Scientist: The target is a YdhG-like domain-containing protein from bacteria, and the binder is a minibinder.
Target sequence: MPEKKPTKDPAAAVVEKIASYPAPYDAVGKRLHEVILEAAPELQPRLFYGMPGYAKGKGPILCHFIAEKYISFGLSEKANVVAGEGASDKLMPSGWFLTELDDATEKRISEIVRQAVQ
Starting binder sequence: SEEEEFNEKMYNFARVAARLAHLRMLGKASEEVEREFEELKRLLESGSVSAEEFKRRADRLIAAIDRLEERRQ

Predicted complex (target, then binder):
């Protein structure tokens, strides 16, 4: 790794992590990053245990993703999940798994993120 | 350091959690894999194993998940 880089830019660290993903998830991950921030501009990216993560300021991570065989996108326990009404003992948040990001999937992710930040 | 080791364990735990969540959505999770995941969670919380051993266990569980994912039902 090059010289010790400043640790003061958490958003840059997330972008760098996404760029390190194997194709096509460097490109899909970049678009997912954009979709999340467009849906909820109040979120700030930072690494969450080495994964791209998104939170309001110093608050808890609300959503995150990791890419290996595919992208796994998920909400943290502290995200607002209204679609899970009546989900008693079942665990929320749910995971979403994707290999590409078409228009319909972008719209779905945007809605999920907007609800999570409420 | 202890912090670095914990962060490494958390990363590997997240890898397994994501793969298992997908396997559950496919309806292919077994009792064995679920039990192994709970054990991995217990090891994370207790801190009783090294980051290296934790990763070995996580990798083994991911391999088991992959085999179940590839099976026809």
């Amino acid at each position: 790794m090059p010289e010790k880089k400043p640790t003061k830019d958490p958003a840059a660290a997330v972008v760098e992590k996404i760029a390190s993903y194997p194709a096509p998830y460097d490109a899909v991950g970049k678009r997912l990053h954009e979709v999340i921030l467009e849906a909820a501009p109040e979120l700030q990216p930072r690494l969450f245990y080495g994964m791209p993560g998104y939170a309001k300021g110093k608050g808890p991570i609300l959503c995150h993703f990791i890419a290996e065989k595919y992208i796994s996108f998920g909400l943290s326990e502290k995200a607002n999940v209204v679609a899970g009404e009546g989900a008693s003992d079942k665990l929320m948040p749910s995971g979403w798994f994707l290999t590409e990001l078409d228009d319909a999937t972008e719209k779905r992710i945007s809605e999920i993120v907007r609800q999570a930040v409420q | 350091s202890e912090e670095e080791e914990f962060n490494e364990k958390m990363y590997n735990f997240a890898r397994v959690a994501a793969r298992l969540a997908h396997l559950r959505m496919l309806g292919k999770a077994s009792e064995e894999v679920e039990r192994e995941f709970e054990e991995l969670k217990r090891l994370l919380e207790s801190g009783s194993v090294s980051a290296e051993e934790f990763k070995r266990r996580a990798d083994r569980l991911i391999a088991a998940i992959d085999r179940l994912e590839e099976r026809r039902q």
The complexes here are computed structures, and each verdict on binding comes from scores on those predictions, not from a measurement. Take R15V + R19E on the binder's first helix. Should I expect this mutant to leave predicted binding intact, or change it?

Colleague: Change it, much for the worse, by the prediction. In the reference, Arg15 and Arg19 both form salt bridges with the target's Glu68, and Arg19 also lies along Lys69. Val15 has no charge to offer Glu68, and Glu19 brings a like charge towards it, which probably accounts for the loss. The mutant's pose is too uncertain to show new contacts, and the two replacements can't be separated. The reference stays.

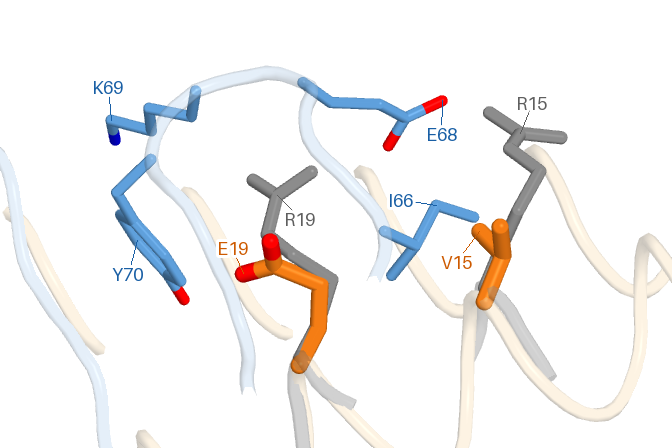
Close-up of R15V + R19E laid onto the earlier design's pose, with old side chains gray, new ones orange and the target's Ile66, Glu68, Lys69 and Tyr70 blue. Each close-up shows one of several predicted models, with close polar atoms joined by dashes; a bond that most other predictions lack is treated as absent in the text.

Scientist: Next is Y11I, also on helix 1. Does it give better predicted affinity than the reference has?

Colleague: No, far poorer predicted affinity. Tyr11 lies against the target's Gly50, Met51 and Ile66. Isoleucine is still hydrophobic, but it is smaller and has neither the ring nor the hydroxyl, so it probably covers this patch less well. The model gives no reliable placement for Ile11, so that remains an inference. Tyr11 stays.

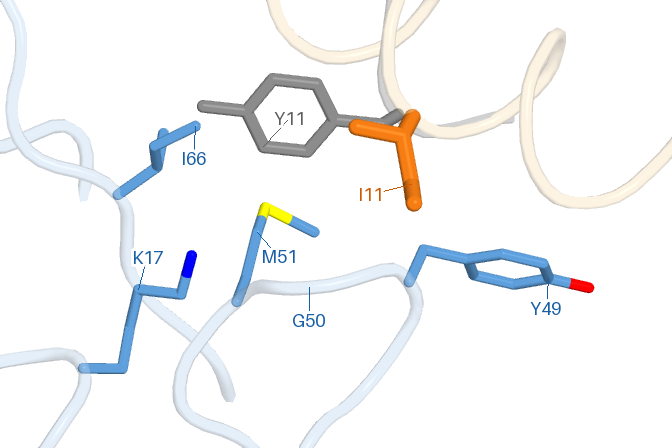
Close-up of Y11I with the target's Lys17, Tyr49, Gly50, Met51 and Ile66.

Scientist: What about M10R + D66Y, one replacement on helix 1 and one on helix 3? Would that mutant be preferred over the reference for engaging the target?

Colleague: No, the reference is predicted to bind far better. Met10 packs against the target's Tyr49, while Asp66 only just reaches Lys69. The mutant swaps a greasy side chain for a charged one and removes a negative charge near a lysine. Either could hurt, and nothing here tells them apart, since the predicted pose is not dependable. Neither is carried forward.

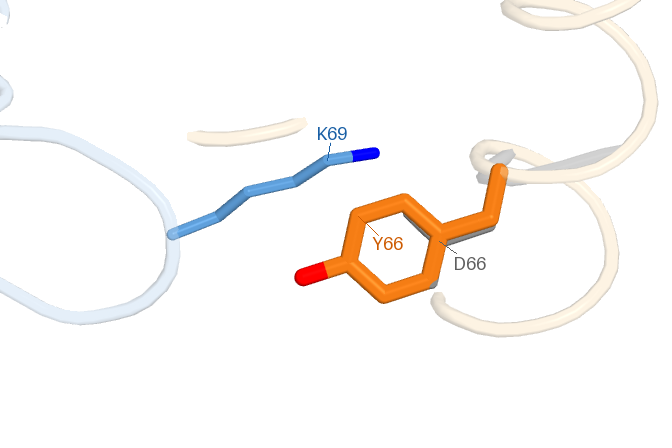
Close-up of D66Y laid onto the earlier design's pose, with the target's Lys69.

Scientist: If A14G were chosen, in the middle of helix 1, would the binder be expected to hold the target more firmly?

Colleague: Less firmly, by the prediction. Ala14 makes a small hydrophobic contact with the target's Met51. Glycine has no side chain to make it, and it also tends to loosen helices; either may contribute. The mutant has no well-defined pose to decide between them, so Ala14 remains.

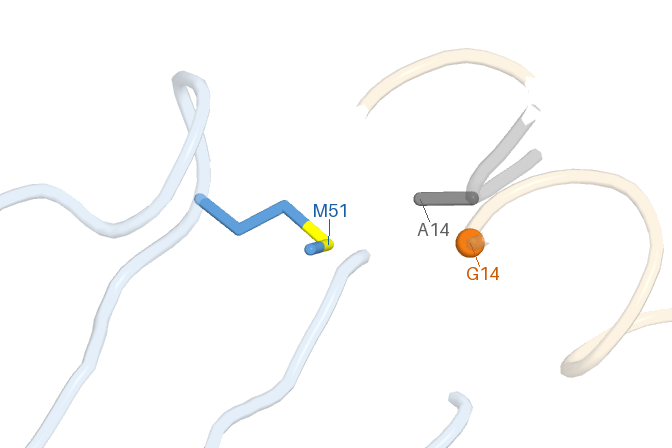
Close-up of A14G with the target's Met51.

Scientist: Now R15Y, a single replacement at a position we have already touched. Does it hurt predicted binding?

Colleague: Yes, it hurts predicted binding badly. Arg15 pairs with the target's Glu68, and tyrosine, though large, carries no positive charge to replace that salt bridge. That is the likely reason, although the new side chain can't be placed with confidence. Because this replacement stands alone, it is clearer evidence for Arg15 than the earlier double mutant. Arg15 stays.

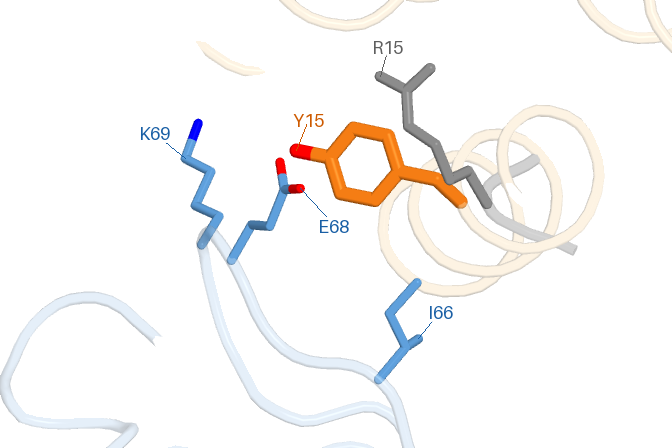
Close-up of R15Y with the target's Ile66, Glu68 and Lys69.

Scientist: Take A18Y + M25Q, both on helix 1. Should I expect predicted binding to stay intact or change?

Colleague: Change, for the better, by the prediction. Ala18 hardly reaches the target, whereas Tyr18 packs among His64, Ile66, Ser72, Phe73, Gly74 and Phe97. It also hydrogen-bonds to His64's side chain and to the backbone of His64 and Gly74. Gln25 keeps Met25's contact with Phe97 and adds a hydrogen bond to Gly95's backbone. The pose shifts, costing Tyr11 its contact with Gly50 and Arg19 its packing on Lys69. The new contacts plausibly outweigh those losses, but the credit is shared. Both replacements enter the reference.

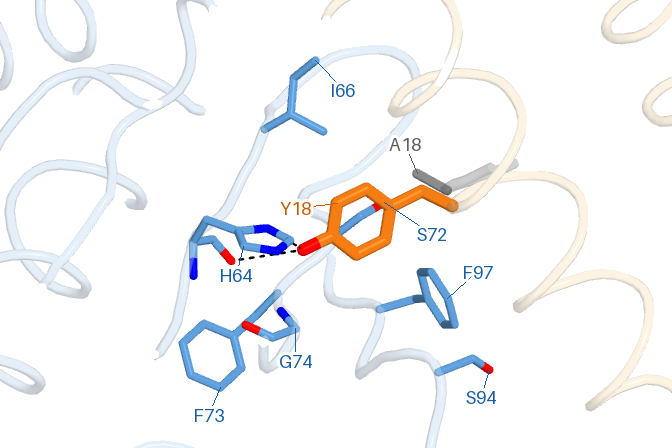
Close-up of A18Y with the target's His64, Ile66, Ser72, Phe73, Gly74, Ser94 and Phe97.

Scientist: With those in place, does Y11H give better predicted affinity than the new reference has?

Colleague: Yes, better predicted affinity. Tyr11 now packs on the target's Met51 and Ile66. His11 gives up that packing and hydrogen-bonds to the backbone of Tyr49. Arg19 regains its packing on Lys69, while Phe6 loses Tyr49. A polar ring that can satisfy the exposed backbone probably suits this spot. His11 joins the reference.

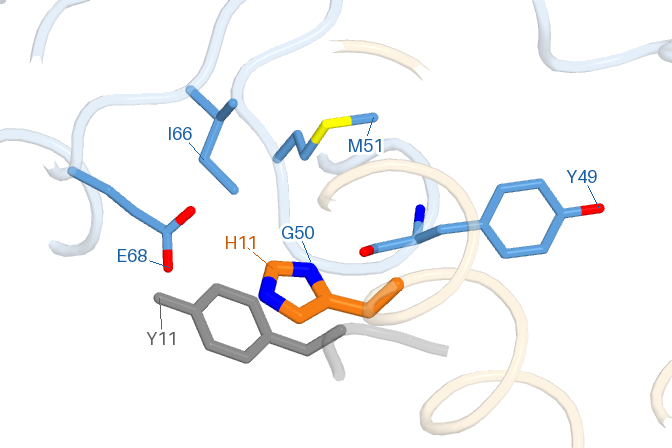
Close-up of Y11H with the target's Tyr49, Gly50, Met51, Ile66 and Glu68.

Scientist: Would an M10Y mutant be preferred over this reference for engaging the target?

Colleague: No; neither is predicted to bind better. Met10 packs on the target's Tyr49 and Leu91. Tyr10 keeps Tyr49, trades Leu91 for Phe48, and lets Phe6 touch Tyr49 again. One set of hydrophobic contacts seems to replace another. The reference keeps Met10.

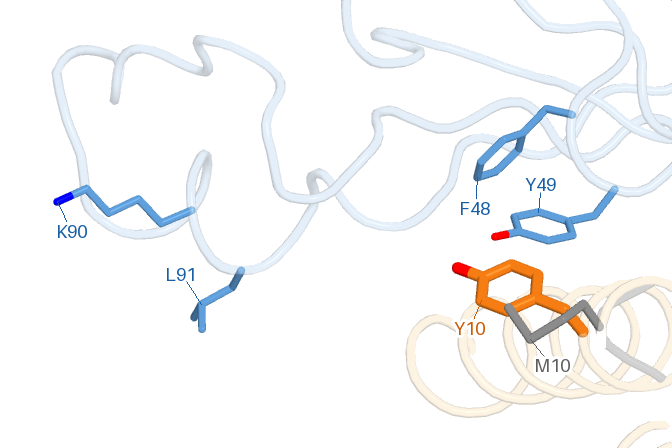
Close-up of M10Y with the target's Phe48, Tyr49, Lys90 and Leu91.

Scientist: Back to position 14, with A14D. Would the binder be expected to hold on more firmly?

Colleague: Much less firmly, by the prediction. Ala14 still sits against the target's Met51, a hydrophobic neighbor. Aspartate would put a negative charge there, with no obvious partner, which probably explains the drop. Its actual contacts are unknown, as the model reaches no convincing pose. Ala14 stays.

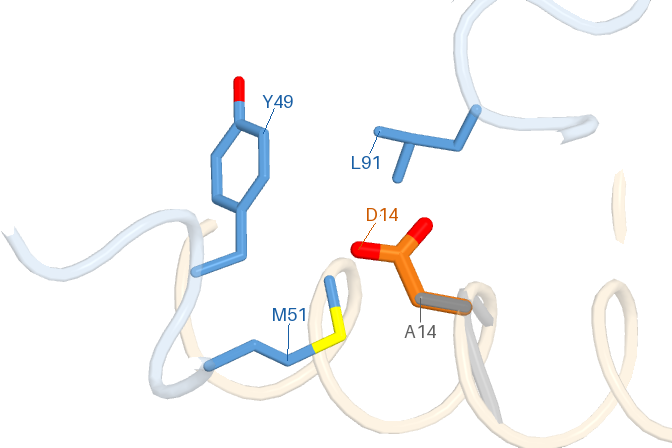
Close-up of A14D laid onto the earlier design's pose, with the target's Tyr49, Met51 and Leu91.

Scientist: And Y18W + E45V, the second on helix 2? Does that pair hurt predicted binding?

Colleague: Yes, it is predicted to hurt. Trp18 still packs widely and still hydrogen-bonds to His64's side chain, but it loses Tyr18's hydrogen bonds to the backbone of His64 and Gly74. Gln25 loses its own to Gly95. Those lost polar contacts are the likeliest cause. Glu45 only grazes the target's Ser88, and Val45 makes no lasting contact, though its share can't be ruled out. The reference keeps Tyr18 and Glu45.

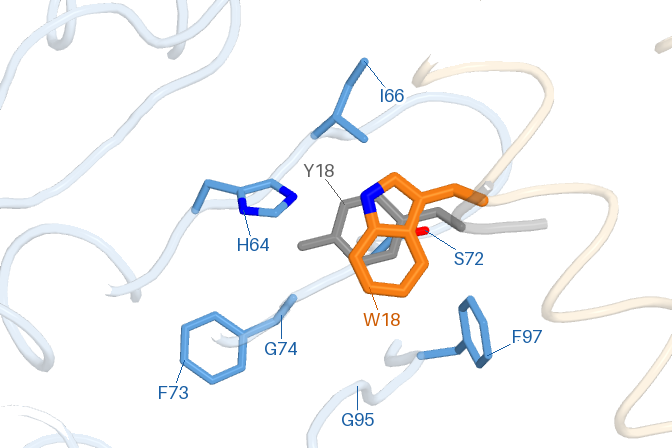
Close-up of Y18W with the target's His64, Ile66, Ser72, Phe73, Gly74, Gly95 and Phe97.

Scientist: Consider A21V + H22T, neighbors on helix 1. Should I expect predicted binding to stay intact or change?

Colleague: Change, much for the worse, by the prediction. His22 hydrogen-bonds to the target's Tyr70 and packs on Tyr70 and Phe97; Ala21 only brushes Phe97. Threonine is smaller and has no aromatic ring, so losing His22 may matter most. That is unproven, because the replacements came together and the pose is unclear. Both original residues stay.

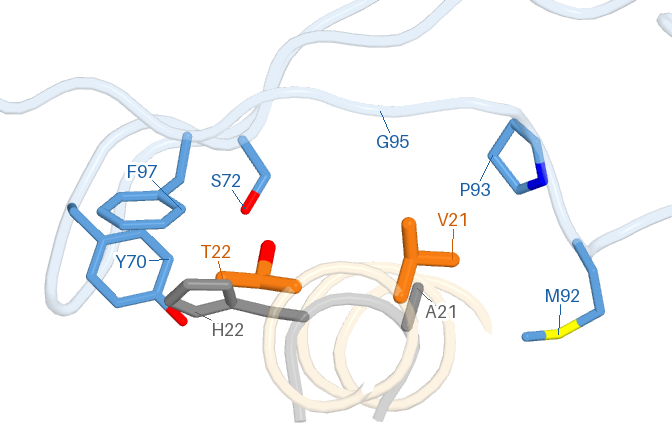
Close-up of A21V + H22T with the target's Tyr70, Ser72, Met92, Pro93, Gly95 and Phe97.

Scientist: Does Q25W give better predicted affinity than the reference has?

Colleague: No, poorer predicted affinity. Gln25 hydrogen-bonds to the backbone of the target's Gly95 and packs on Phe97. Trp25 settles into no lasting contact with the target, despite its size. It can't replace glutamine's amide, and its bulk may not fit here. Gln25 stays.

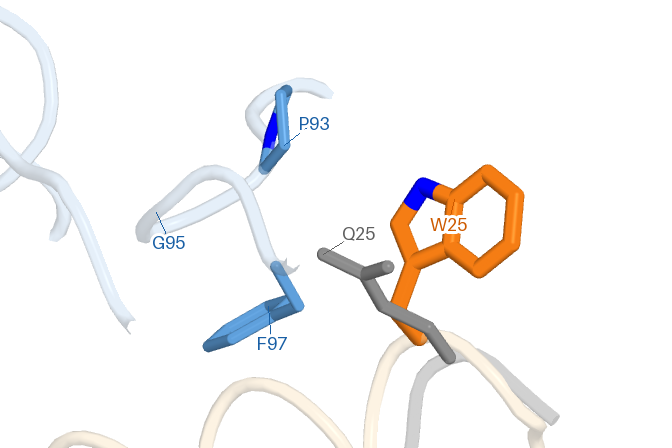
Close-up of Q25W with the target's Pro93, Gly95 and Phe97.

Scientist: Position 14 again, this time A14Y. Would that mutant be preferred over the reference?

Colleague: Yes, it is predicted to bind better. Ala14 touches only the target's Met51. Tyr14 keeps that contact and adds Phe48, Tyr49 and His64. A large aromatic side chain probably helps by covering more of this mostly hydrophobic patch. Tyr14 joins the reference.

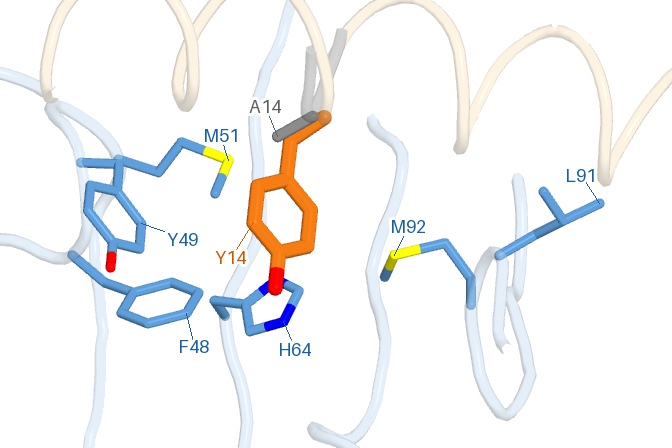
Close-up of A14Y with the target's Phe48, Tyr49, Met51, His64, Leu91 and Met92.

Scientist: If A21Y were chosen, would the binder be expected to hold on more firmly still?

Colleague: Less firmly, by the prediction. Ala21 barely meets the target's Phe97, while Tyr21 packs on Ser94, Gly95 and Phe97. The contacts grow, yet the prediction worsens, and they don't explain why. Ala21 stays.

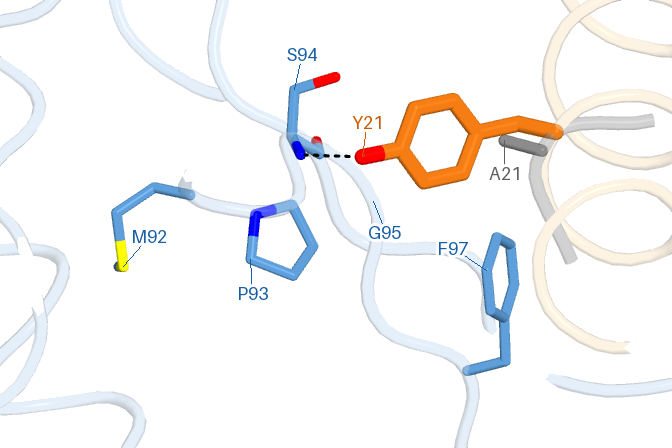
Close-up of A21Y with the target's Met92, Pro93, Ser94, Gly95 and Phe97.

Scientist: H11Y puts the starting residue back at position 11. Does it hurt predicted binding?

Colleague: Yes, predicted binding is worse. Tyr11 recovers its packing on the target's Met51 and Ile66, but His11's hydrogen bond to Tyr49's backbone goes, and so does Tyr18's to His64's backbone. Those polar losses probably outweigh the regained packing. It agrees with the earlier Y11H result, so His11 stays.

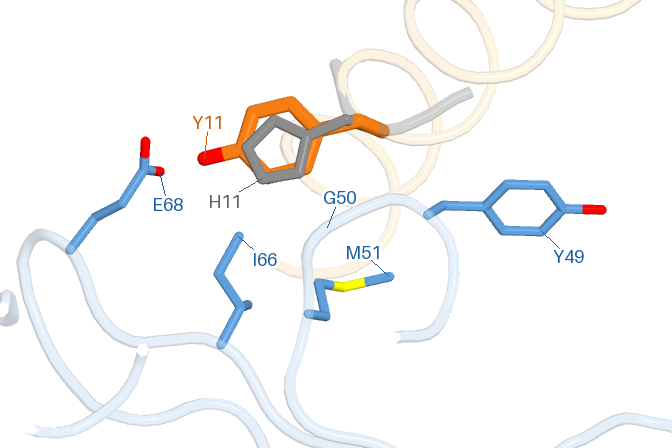
Close-up of H11Y with the target's Tyr49, Gly50, Met51, Ile66 and Glu68.

Scientist: Then F13L, on helix 1. Should I expect predicted binding to stay intact or change?

Colleague: Stay essentially intact, by the prediction. Phe13 has no lasting contact with the target. Leu13 packs on Leu91, and Tyr14 reaches Leu91 too, but this small hydrophobic gain doesn't register. The reference keeps Phe13.

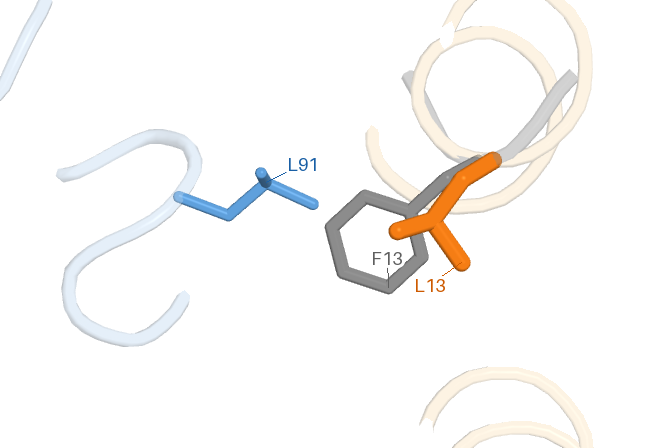
Close-up of F13L with the target's Leu91.

Scientist: So which design stands at the end, and what does this target want from a binder?

Colleague: The best is the starting design with Y11H + A14Y + A18Y + M25Q, predicted to bind far better than the start.
Final binder sequence: SEEEEFNEKMHNFYRVAYRLAHLRQLGKASEEVEREFEELKRLLESGSVSAEEFKRRADRLIAAIDRLEERRQ

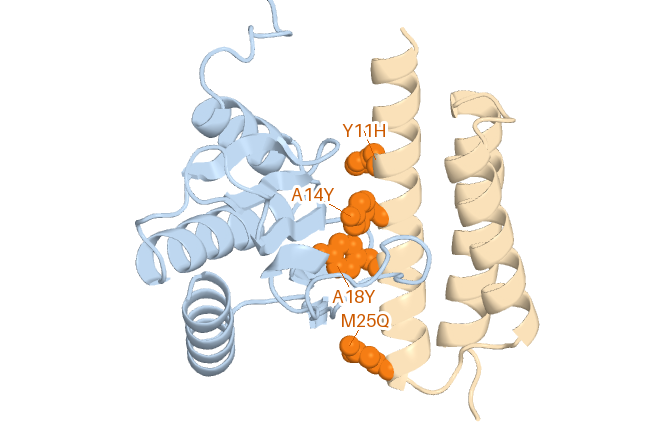
The whole final complex, with the target pale blue, the binder pale orange and the side chains that differ from the start as orange spheres.

Colleague: Helix 1 carries most of the interface. The predictions favor tyrosine at 14, where glycine and aspartate both do worse than alanine, over the target's Phe48, Tyr49, Met51 and His64. They favor histidine at 11, to hydrogen-bond with Tyr49's backbone; isoleucine and tyrosine both fall short.

At 18 and 25, tyrosine and glutamine combine packing with hydrogen bonds to the target's backbone. They arrive together, so their separate gains are unknown. Tryptophan does worse at 25, and also at 18, though there E45V comes with it.

Position 15 wants arginine's positive charge for Glu68. Arg19 makes the same pairing, but is tested only alongside a change at 15. His22 looks worth keeping for Tyr70 and Phe97, again with only a paired test behind it. On helix 3, Asp66, Glu69 and Glu70 form salt bridges with Lys69 in the final model; the last two are never varied, and Asp66 only together with Met10.

What to avoid is losing charge opposite Glu68, putting a negative charge against Met51, or assuming that bulk always helps: tyrosine at 21 adds contacts and is still predicted to bind worse. Positions 10 and 13 tolerate a hydrophobic swap, with no predicted gain.